Interviewer: The target is a type II toxin-antitoxin system death-on-curing family toxin from a Candidatus Aenigmatarchaeota archaeon.

Target sequence: MTSHLTFENILELNRVLINQFGDGPAEIKDIGTLEFIIDKASMAKDIYREAAILLYEINTKHPFWGGNKRTAFEAAKIFLRSNNIKIKIDYDEALKFINKMASGKITYQKTLEWIKEIVVK

Starting nanobody binder, numbered sequentially along the chain: QVQLVESGGGSVQAGGSLRLSCAASGTISSFYVVGWFRQAPGKEREGVAALYPGIRFAYYADSVKGRFTVSLDNAKNTVYLQMNSLKPEDTALYYCAAPKRSSLGLVDEDDYDYWGQGTQVTVSA

Modelled complex:
């Protein structure tokens, strides 16, 4: 049985992360965009695709005024862990990857590949 | 310096219930995540459940889903692990843990920094 993050979970996650790291205003910019992303992620064919959609779409579609990169990253991590997927992350490399993704230099397919690479066997 | 203290362990027969408590010296709801772990003799420590207080989200290891529930009582500054339908394989030393606040979001959650001393749960057939 797959655990899923809700709209309210991700909304509150953005607020928590803004409060801790100061990544801009703790406000949703586009409710409809976030709702669409979550619906799309929930219909993914597997856990890795769901994580990749959360990471990619939040980071590139910017449903929030601030903290989109960090919210996307943490949402994907929490989702994977909540589904008992062990991950190991090189945070210097992850930050570079996520910055490239936000700037449009990383495709969804590359994001999916990266998600699979951080999984610990 | 944060201190975590577990309590509520004991001996029960299979099918029984126990409720474990995790108390903190600081405000427990301010942690990004509070995790429950267990370690049986001769085995590696494993995650049991996690609660993200700020986002009202919890998850469970497959072996305990439907039997264990994690919750927060803000008034008592305590996270609980309600364990129902206990089985002999649930016998272990149970710990609560939390990461440093400054490591939120960019630190591997497997690097929990604060740990309690553990409380023993023993389930007899």
């Amino acid at each position: 049985m797959t655990s899923h993050l809700t709209f309210e979970n991700i909304l509150e996650l953005n607020r928590v992360l803004i409060n801790q790291f100061g990544d801009g205003p703790a406000e949703i910019k586009d409710i409809g965009t976030l709702e669409f992303i979550i619906d799309k992620a929930s219909m993914a064919k597997d856990i890795y695709r769901e994580a990749a959609i959360l990471l990619y779409e939040i980071n590139t579609k910017h449903p929030f005024w601030g903290g989109n990169k960090r919210t996307a990253f943490e949402a994907a991590k929490i989702f994977l862990r909540s589904n008992n997927i062990k991950i190991k992350i090189d945070y210097d490399e992850a930050l570079k990857f996520i910055n490239k993704m936000a700037s449009g230099k990383i495709t969804y397919q590359k994001t999916l590949e990266w998600i699979k690479e951080i999984v610990v066997k | 310096q944060v201190q975590l203290v577990e309590s509520g362990g004991g001996s029960v027969q299979a099918g029984g219930s126990l409720r474990l408590s995790c108390a903190a010296s600081g405000t427990i709801s301010s942690f990004y995540v509070v995790g429950w772990f267990r370690q049986a003799p001769g085995k590696e420590r494993e995650g049991v459940a996690a609660l993200y207080p700020g986002i009202r989200f919890a998850y469970y290891a497959d072996s305990v889903k439907g039997r264990f529930t994690v919750s927060l009582d803000n008034a008592k500054n305590t996270v609980y692990l309600q364990m129902n339908s206990l089985k002999p394989e649930d016998t272990a030393l149970y710990y609560c843990a939390a990461p440093k606040r400054s490591s939120l979001g960019l630190v591997d959650e497997d690097d929990y920094d604060y740990w309690g001393q553990g409380t023993q749960v023993t389930v007899s057939a």

Every structure here is computed, and binding outcomes are inferred from those structures rather than measured.

Does changing the binder's Val107 to Ser, in CDR3, favour or disfavour binding?

Designer: It favours predicted binding and becomes the baseline. This residue's backbone hydrogen bond moves from target Lys77 to Arg81. Binder Tyr32 also gains packing against target Glu74, and binder Leu104 against target Phe73, so the smaller, polar serine may let the loop settle differently.

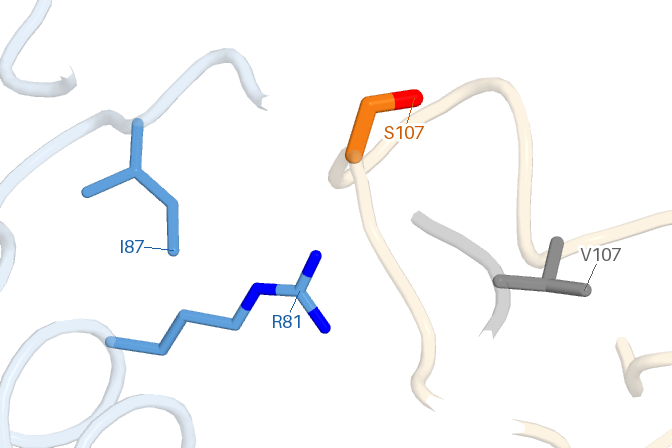
Val107 to Ser near target Arg81 and Ile87, with the old binder overlaid on the new pose, the old side chain gray, the new orange and target residues blue. In every panel, a dashed line is a polar contact in that particular model; the text follows the consensus of the predictions, so the two can differ.

Interviewer: Gain, loss or no change from Tyr32 to Arg in CDR1?

Designer: A predicted loss. Tyrosine lies against target Leu13, Val16 and Glu74 and hydrogen-bonds to that glutamate. Arginine makes no lasting contact, which suggests that a complementary charge cannot replace a ring on this partly hydrophobic patch.

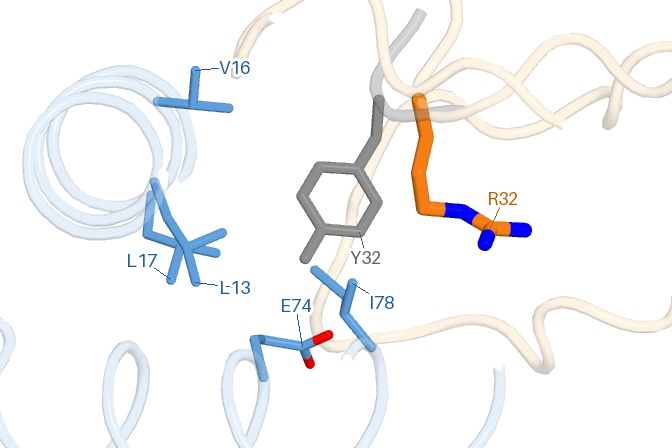
Tyr32 to Arg, with target Leu13, Val16 and Glu74.

Interviewer: True or false: combining Tyr59 to Glu in CDR2 with Gly105 to Tyr and Ser107 to Asp in CDR3 would cost some binding.

Designer: True, and the predicted loss is large. Glu59 keeps its packing and adds a salt bridge to target Arg81, while Tyr105 meets target Tyr91. However, binder positions 105 and 107 lose their backbone hydrogen bonds to target Lys77 and Arg81. Those losses may outweigh the gains, though no single substitution can be blamed.

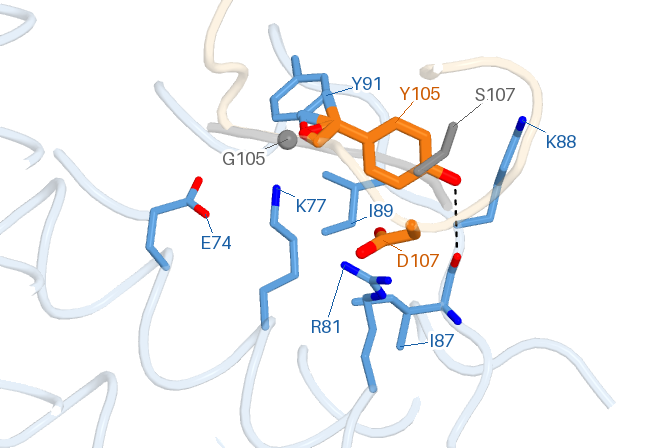
Gly105 to Tyr and Ser107 to Asp, with target Lys77, Arg81 and Tyr91.

Interviewer: Do Ser102 to Ala, Leu106 to Gly and Asp111 to Glu, all in CDR3, make the binder stickier?

Designer: Yes, stickier in the prediction, and all three join the baseline. Where serine only grazed the target, Ala102 rests on target Phe21 and hydrogen-bonds through its backbone to Gln20. Gly106 trades leucine's packing on target Tyr91 for a backbone-to-backbone hydrogen bond with Ile89. Glu111 forms salt bridges to target Lys77 and Arg81, plausibly because it reaches farther than aspartate, which had no stable contact. The credit belongs to the set.

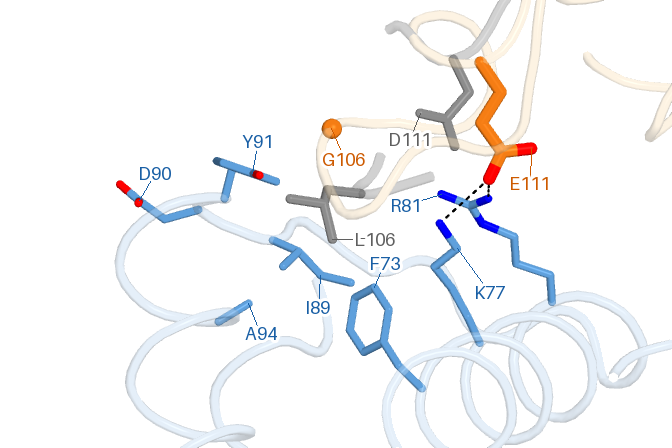
Leu106 to Gly and Asp111 to Glu, with target Lys77, Arg81, Ile89 and Tyr91.

Interviewer: Does Ser103 to Thr, in CDR3, favour or disfavour binding?

Designer: It is predicted to do neither, so serine stays. Both residues hydrogen-bond to target Lys77 through the backbone, an interaction that an extra methyl group need not disturb.

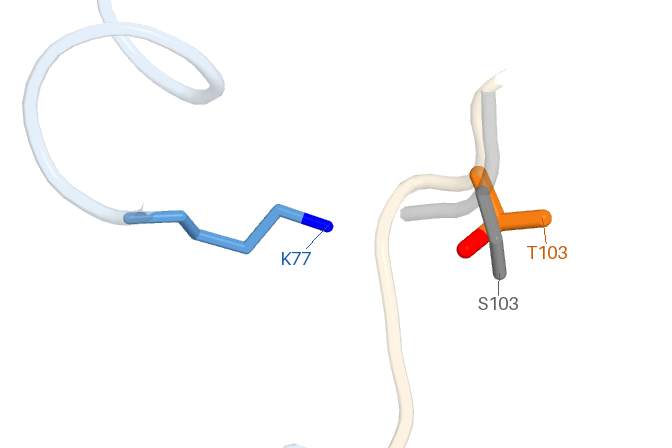
Ser103 to Thr beside target Lys77.

Interviewer: Gain, loss or no change from Ile55 to Tyr in CDR2?

Designer: A large predicted loss. Isoleucine fits against target Glu12 and Leu13, with a backbone hydrogen bond to Asn9. The variant cannot be placed reliably on the target, so its contacts are unknown. The ring may be too bulky for this spot on the helix.

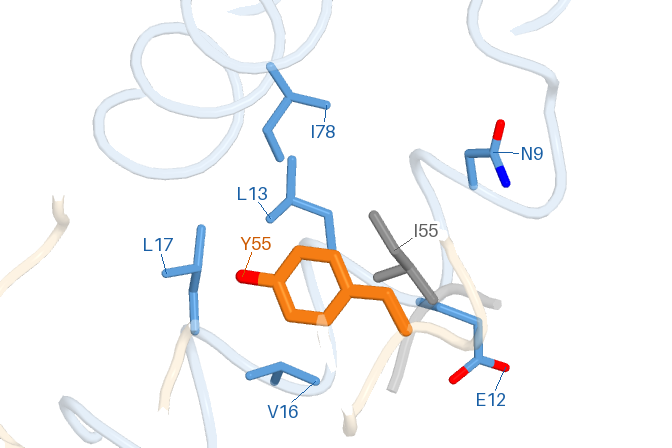
Ile55 to Tyr, with target Asn9, Glu12 and Leu13.

Interviewer: True or false: Ala58 to Thr in CDR2, with Lys100 to Ala and Ser103 to Thr in CDR3, would cost binding.

Designer: True, predicted binding falls, and the contacts do not explain it. Position 58 has no lasting contact either way, and Lys100 only brushed target Gln20. Thr103 even adds contacts with target Phe21, Phe73 and Glu74. Since that substitution is neutral alone, suspicion falls on the other two or the combination.

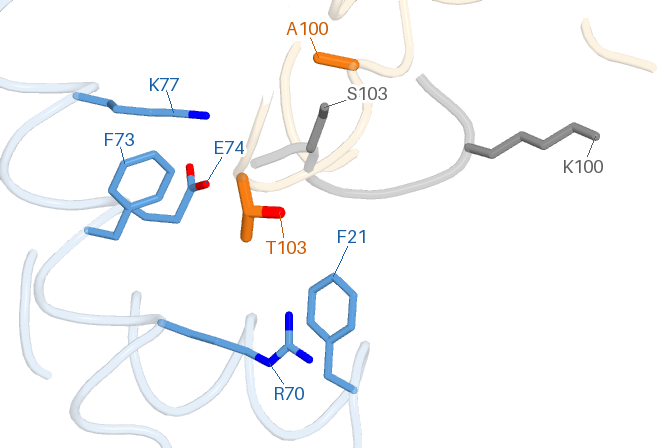
Ser103 to Thr and Lys100 to Ala, with target Phe21, Phe73, Glu74 and Lys77.

Interviewer: Is the binder stickier with Tyr32 to Leu, Phe57 to Gln and Ser107 to Leu, one in each CDR?

Designer: No, it is predicted to be far less sticky, and no trustworthy bound arrangement emerges. The variant removes two rings: Tyr32 from target Leu13, Val16 and Leu17, and Phe57 from target Leu5, Asn9, Ile78 and Ser82. That seems costly, although replacing the lightly engaged Ser107 could contribute.

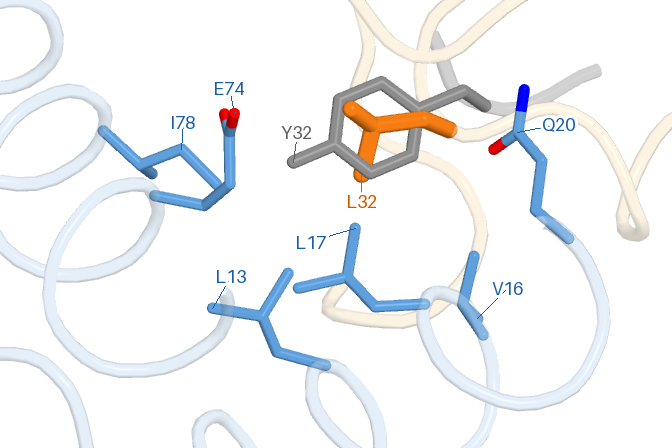
Tyr32 to Leu, with target Leu13, Val16, Leu17 and Glu74.

Interviewer: Do Tyr32 to Ser, Gly105 to Ala and Gly106 to Tyr together favour or disfavour binding?

Designer: They strongly disfavour modelled binding. Ser32 loses tyrosine's contacts, Ala105 remains peripheral, and Tyr106 gives up the backbone bond with target Ile89 and leans on Phe21. The binder shifts, and its framework residues Tyr60 and Asp62 lose their hydrogen bonds to target Asn84.

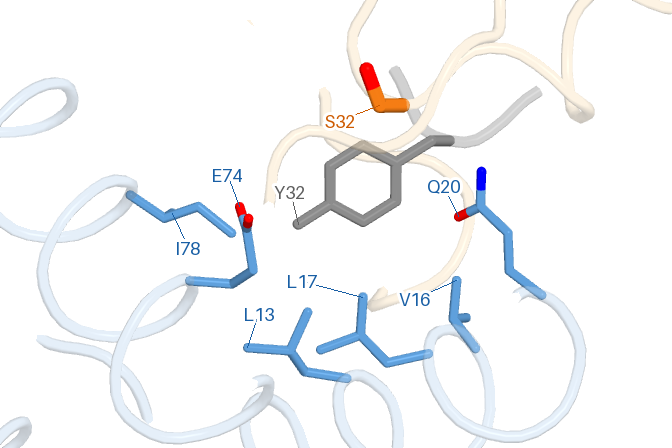
Tyr32 to Ser, with target Leu13, Val16, Leu17 and Glu74.

Interviewer: Gain, loss or no change from Val33 to Ala in CDR1, plus Pro99 to Gln and Ser103 to Thr in CDR3?

Designer: A predicted gain, making this the baseline. Positions 33 and 99 have no stable target contact before or after, and Thr103 keeps the backbone bond to target Lys77. The additions lie elsewhere: binder Asp62 and Lys100 make backbone hydrogen bonds to target Asn84 and Gln20 respectively, and binder Ala102 meets target Glu74. The substitutions may act indirectly, through loop shape.

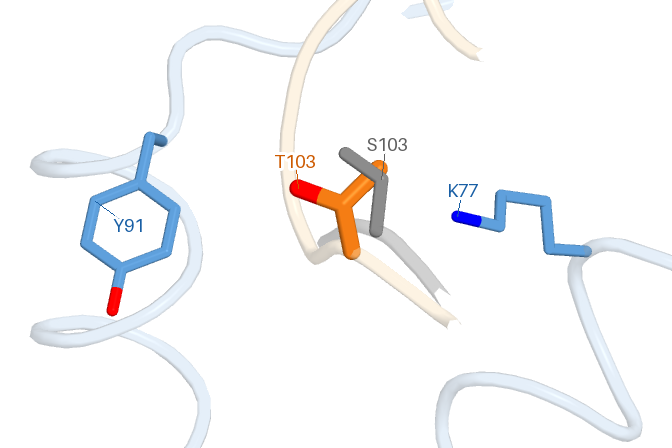
Ser103 to Thr, with target Lys77 and Tyr91.

Interviewer: True or false: Phe57 to Asp would cost binding.

Designer: True, predicted binding drops. Aspartate hydrogen-bonds to target Asn9 but loses the ring's packing across Leu5, Asn9, Ile78 and Ser82. Binder Tyr59 takes up some of that surface while leaving target Arg81, and binder Ile55 and Tyr60 lose backbone hydrogen bonds. A small charged group seems a poor cover for this largely nonpolar patch.

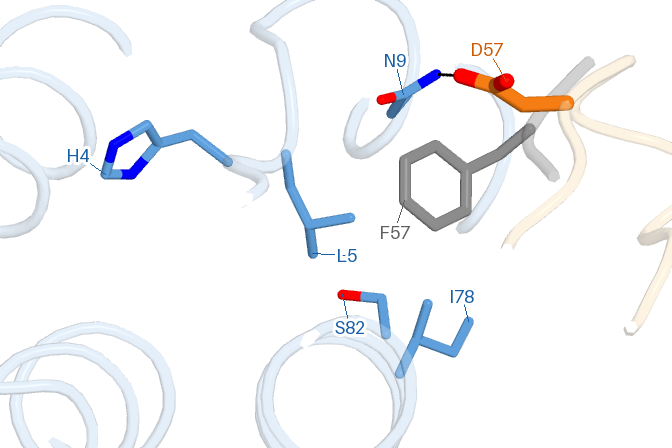
Phe57 to Asp, with target Leu5, Asn9, Ile78 and Ser82.

Interviewer: Does Gly105 to Glu make the binder stickier?

Designer: No, it is modelled as about equally sticky, so glycine stays. Glycine skims target Ile89, Asp90 and Tyr91. Glutamate rests against Tyr91 but gains no salt bridge, and that packing apparently adds little.

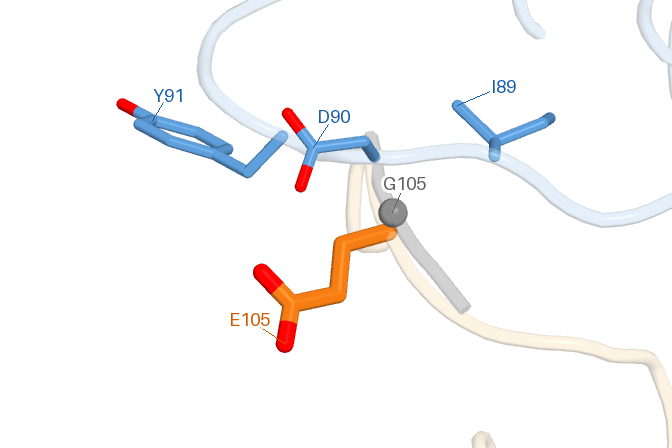
Gly105 to Glu, with target Ile89, Asp90 and Tyr91.

Interviewer: Does Tyr59 to Phe favour or disfavour binding?

Designer: Neither, by prediction, and the baseline keeps tyrosine. Both rings lie against target Arg81 and Ser82, suggesting that the hydroxyl is dispensable.

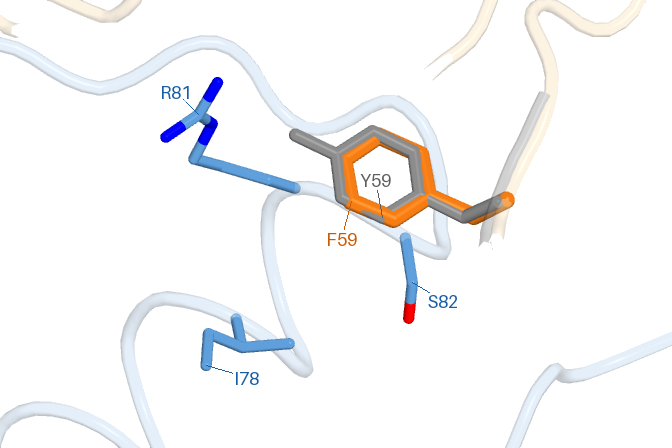
Tyr59 to Phe, with target Ile78, Arg81 and Ser82.

Interviewer: Gain, loss or no change from Phe57 to Gly, with Leu104 to Met and Asp108 to Glu in CDR3?

Designer: A predicted loss. Gly57 leaves the ring's patch, and binder Tyr59 again moves onto target Leu5 and Ile78. Met104 retains leucine's contacts with target Phe73, Tyr91 and Leu95 and adds Ala94. Glu108 still touches target Arg81 but loses the salt bridge. Removing Phe57 is a plausible cause, given the aspartate result, but it is not isolated here.

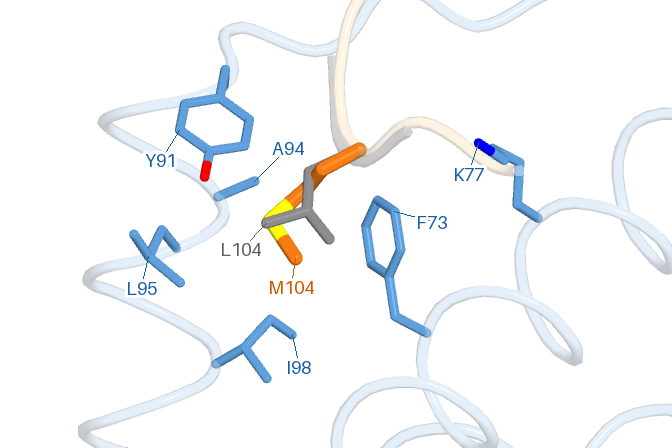
Leu104 to Met, with target Phe73, Tyr91, Ala94 and Leu95.

Interviewer: True or false: Ala102 to Asp, Asp108 to Gly and Glu111 to Asp would cost binding.

Designer: True, computed binding weakens. Asp102 gains a salt bridge to target Lys77 but sits near the like charge of Glu74. Gly108 loses its salt bridge to target Arg81, bonding through the backbone instead, and the shorter Asp111 loses both of its salt bridges. The binder also shifts, pulling its Tyr32 off target Leu13 and Val16.

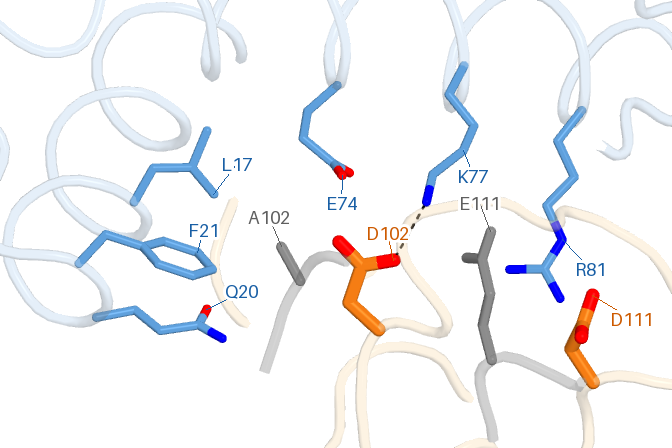
Ala102 to Asp and Glu111 to Asp, with target Glu74, Lys77 and Arg81.

Interviewer: Do Tyr32 to Val, Ala102 to Lys and Ser107 to Thr make the binder stickier?

Designer: No, far less sticky in the prediction. Val32 holds none of tyrosine's contacts. Lys102 loses alanine's hold on target Gln20 and Phe21 and hardly reaches Glu74, while Thr107 stays marginal. The binder moves, and despite some new CDR3 contacts, its framework loses backbone bonds to target Asn84.

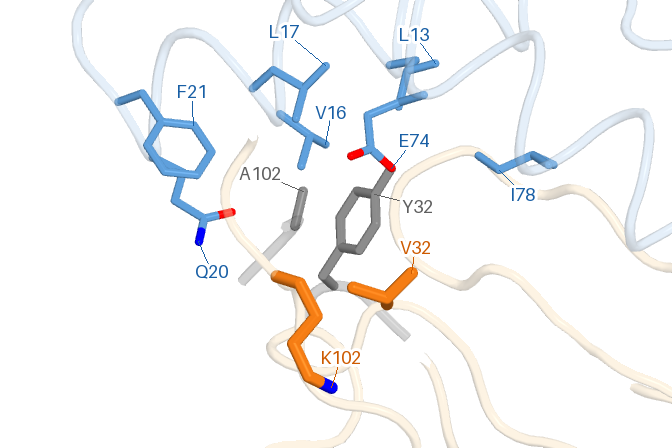
Tyr32 to Val and Ala102 to Lys, with target Leu13, Gln20, Phe21 and Glu74.

Interviewer: Which design comes out best overall?

Designer: The baseline carrying Val33 to Ala, Pro99 to Gln, Ser102 to Ala, Ser103 to Thr, Leu106 to Gly, Val107 to Ser and Asp111 to Glu. It is predicted to bind far better than the start, with a confidently modelled interface.

Its sequence: QVQLVESGGGSVQAGGSLRLSCAASGTISSFYAVGWFRQAPGKEREGVAALYPGIRFAYYADSVKGRFTVSLDNAKNTVYLQMNSLKPEDTALYYCAAQKRATLGGSDEDEYDYWGQGTQVTVSA

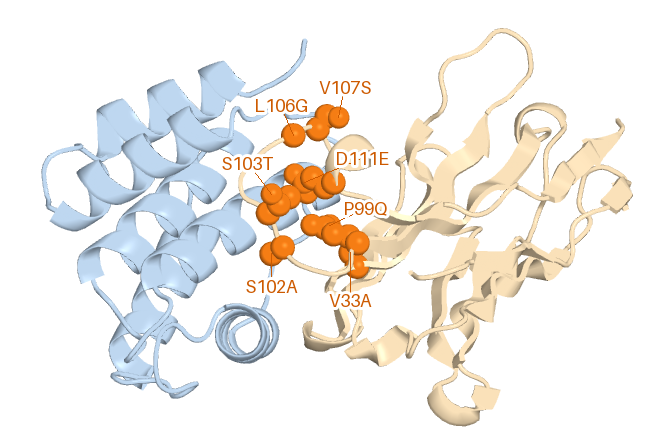
The final complex, with the target pale blue, the binder pale orange and side chains that differ from the start as orange spheres.

Interviewer: What does this target want from a binder?

Designer: The predictions favour hydrophobic cover for its helices. Binder Tyr32 spans target Leu13, Val16 and Leu17 while hydrogen-bonding to Glu74. Binder Ile55 fits against target Glu12 and Leu13, and binder Phe57 covers target Leu5 and Ile78. Either tyrosine or phenylalanine serves at binder position 59. Around these, binder Arg56 pairs with target Glu12, and the framework holds target Asn84.

In CDR3, they favour a combination of small residues at 102, 106 and 107, with the loop's backbone bonding to target Gln20, Lys77 and Ile89. Binder Leu104 supplies hydrophobic contact with target Phe73, Tyr91 and Leu95. The binder's acidic Asp108 and Glu111 both pair with target Arg81, and the glutamate also reaches Lys77.

They argue against removing the binder's rings at 32 or 57 or putting tyrosine at 55. Less certainly, because these substitutions come in groups, they disfavour charge at 102, bulk at 106 and a shorter acid at 111. A new contact alone does not ensure better predicted binding, especially when existing packing or backbone bonds are lost.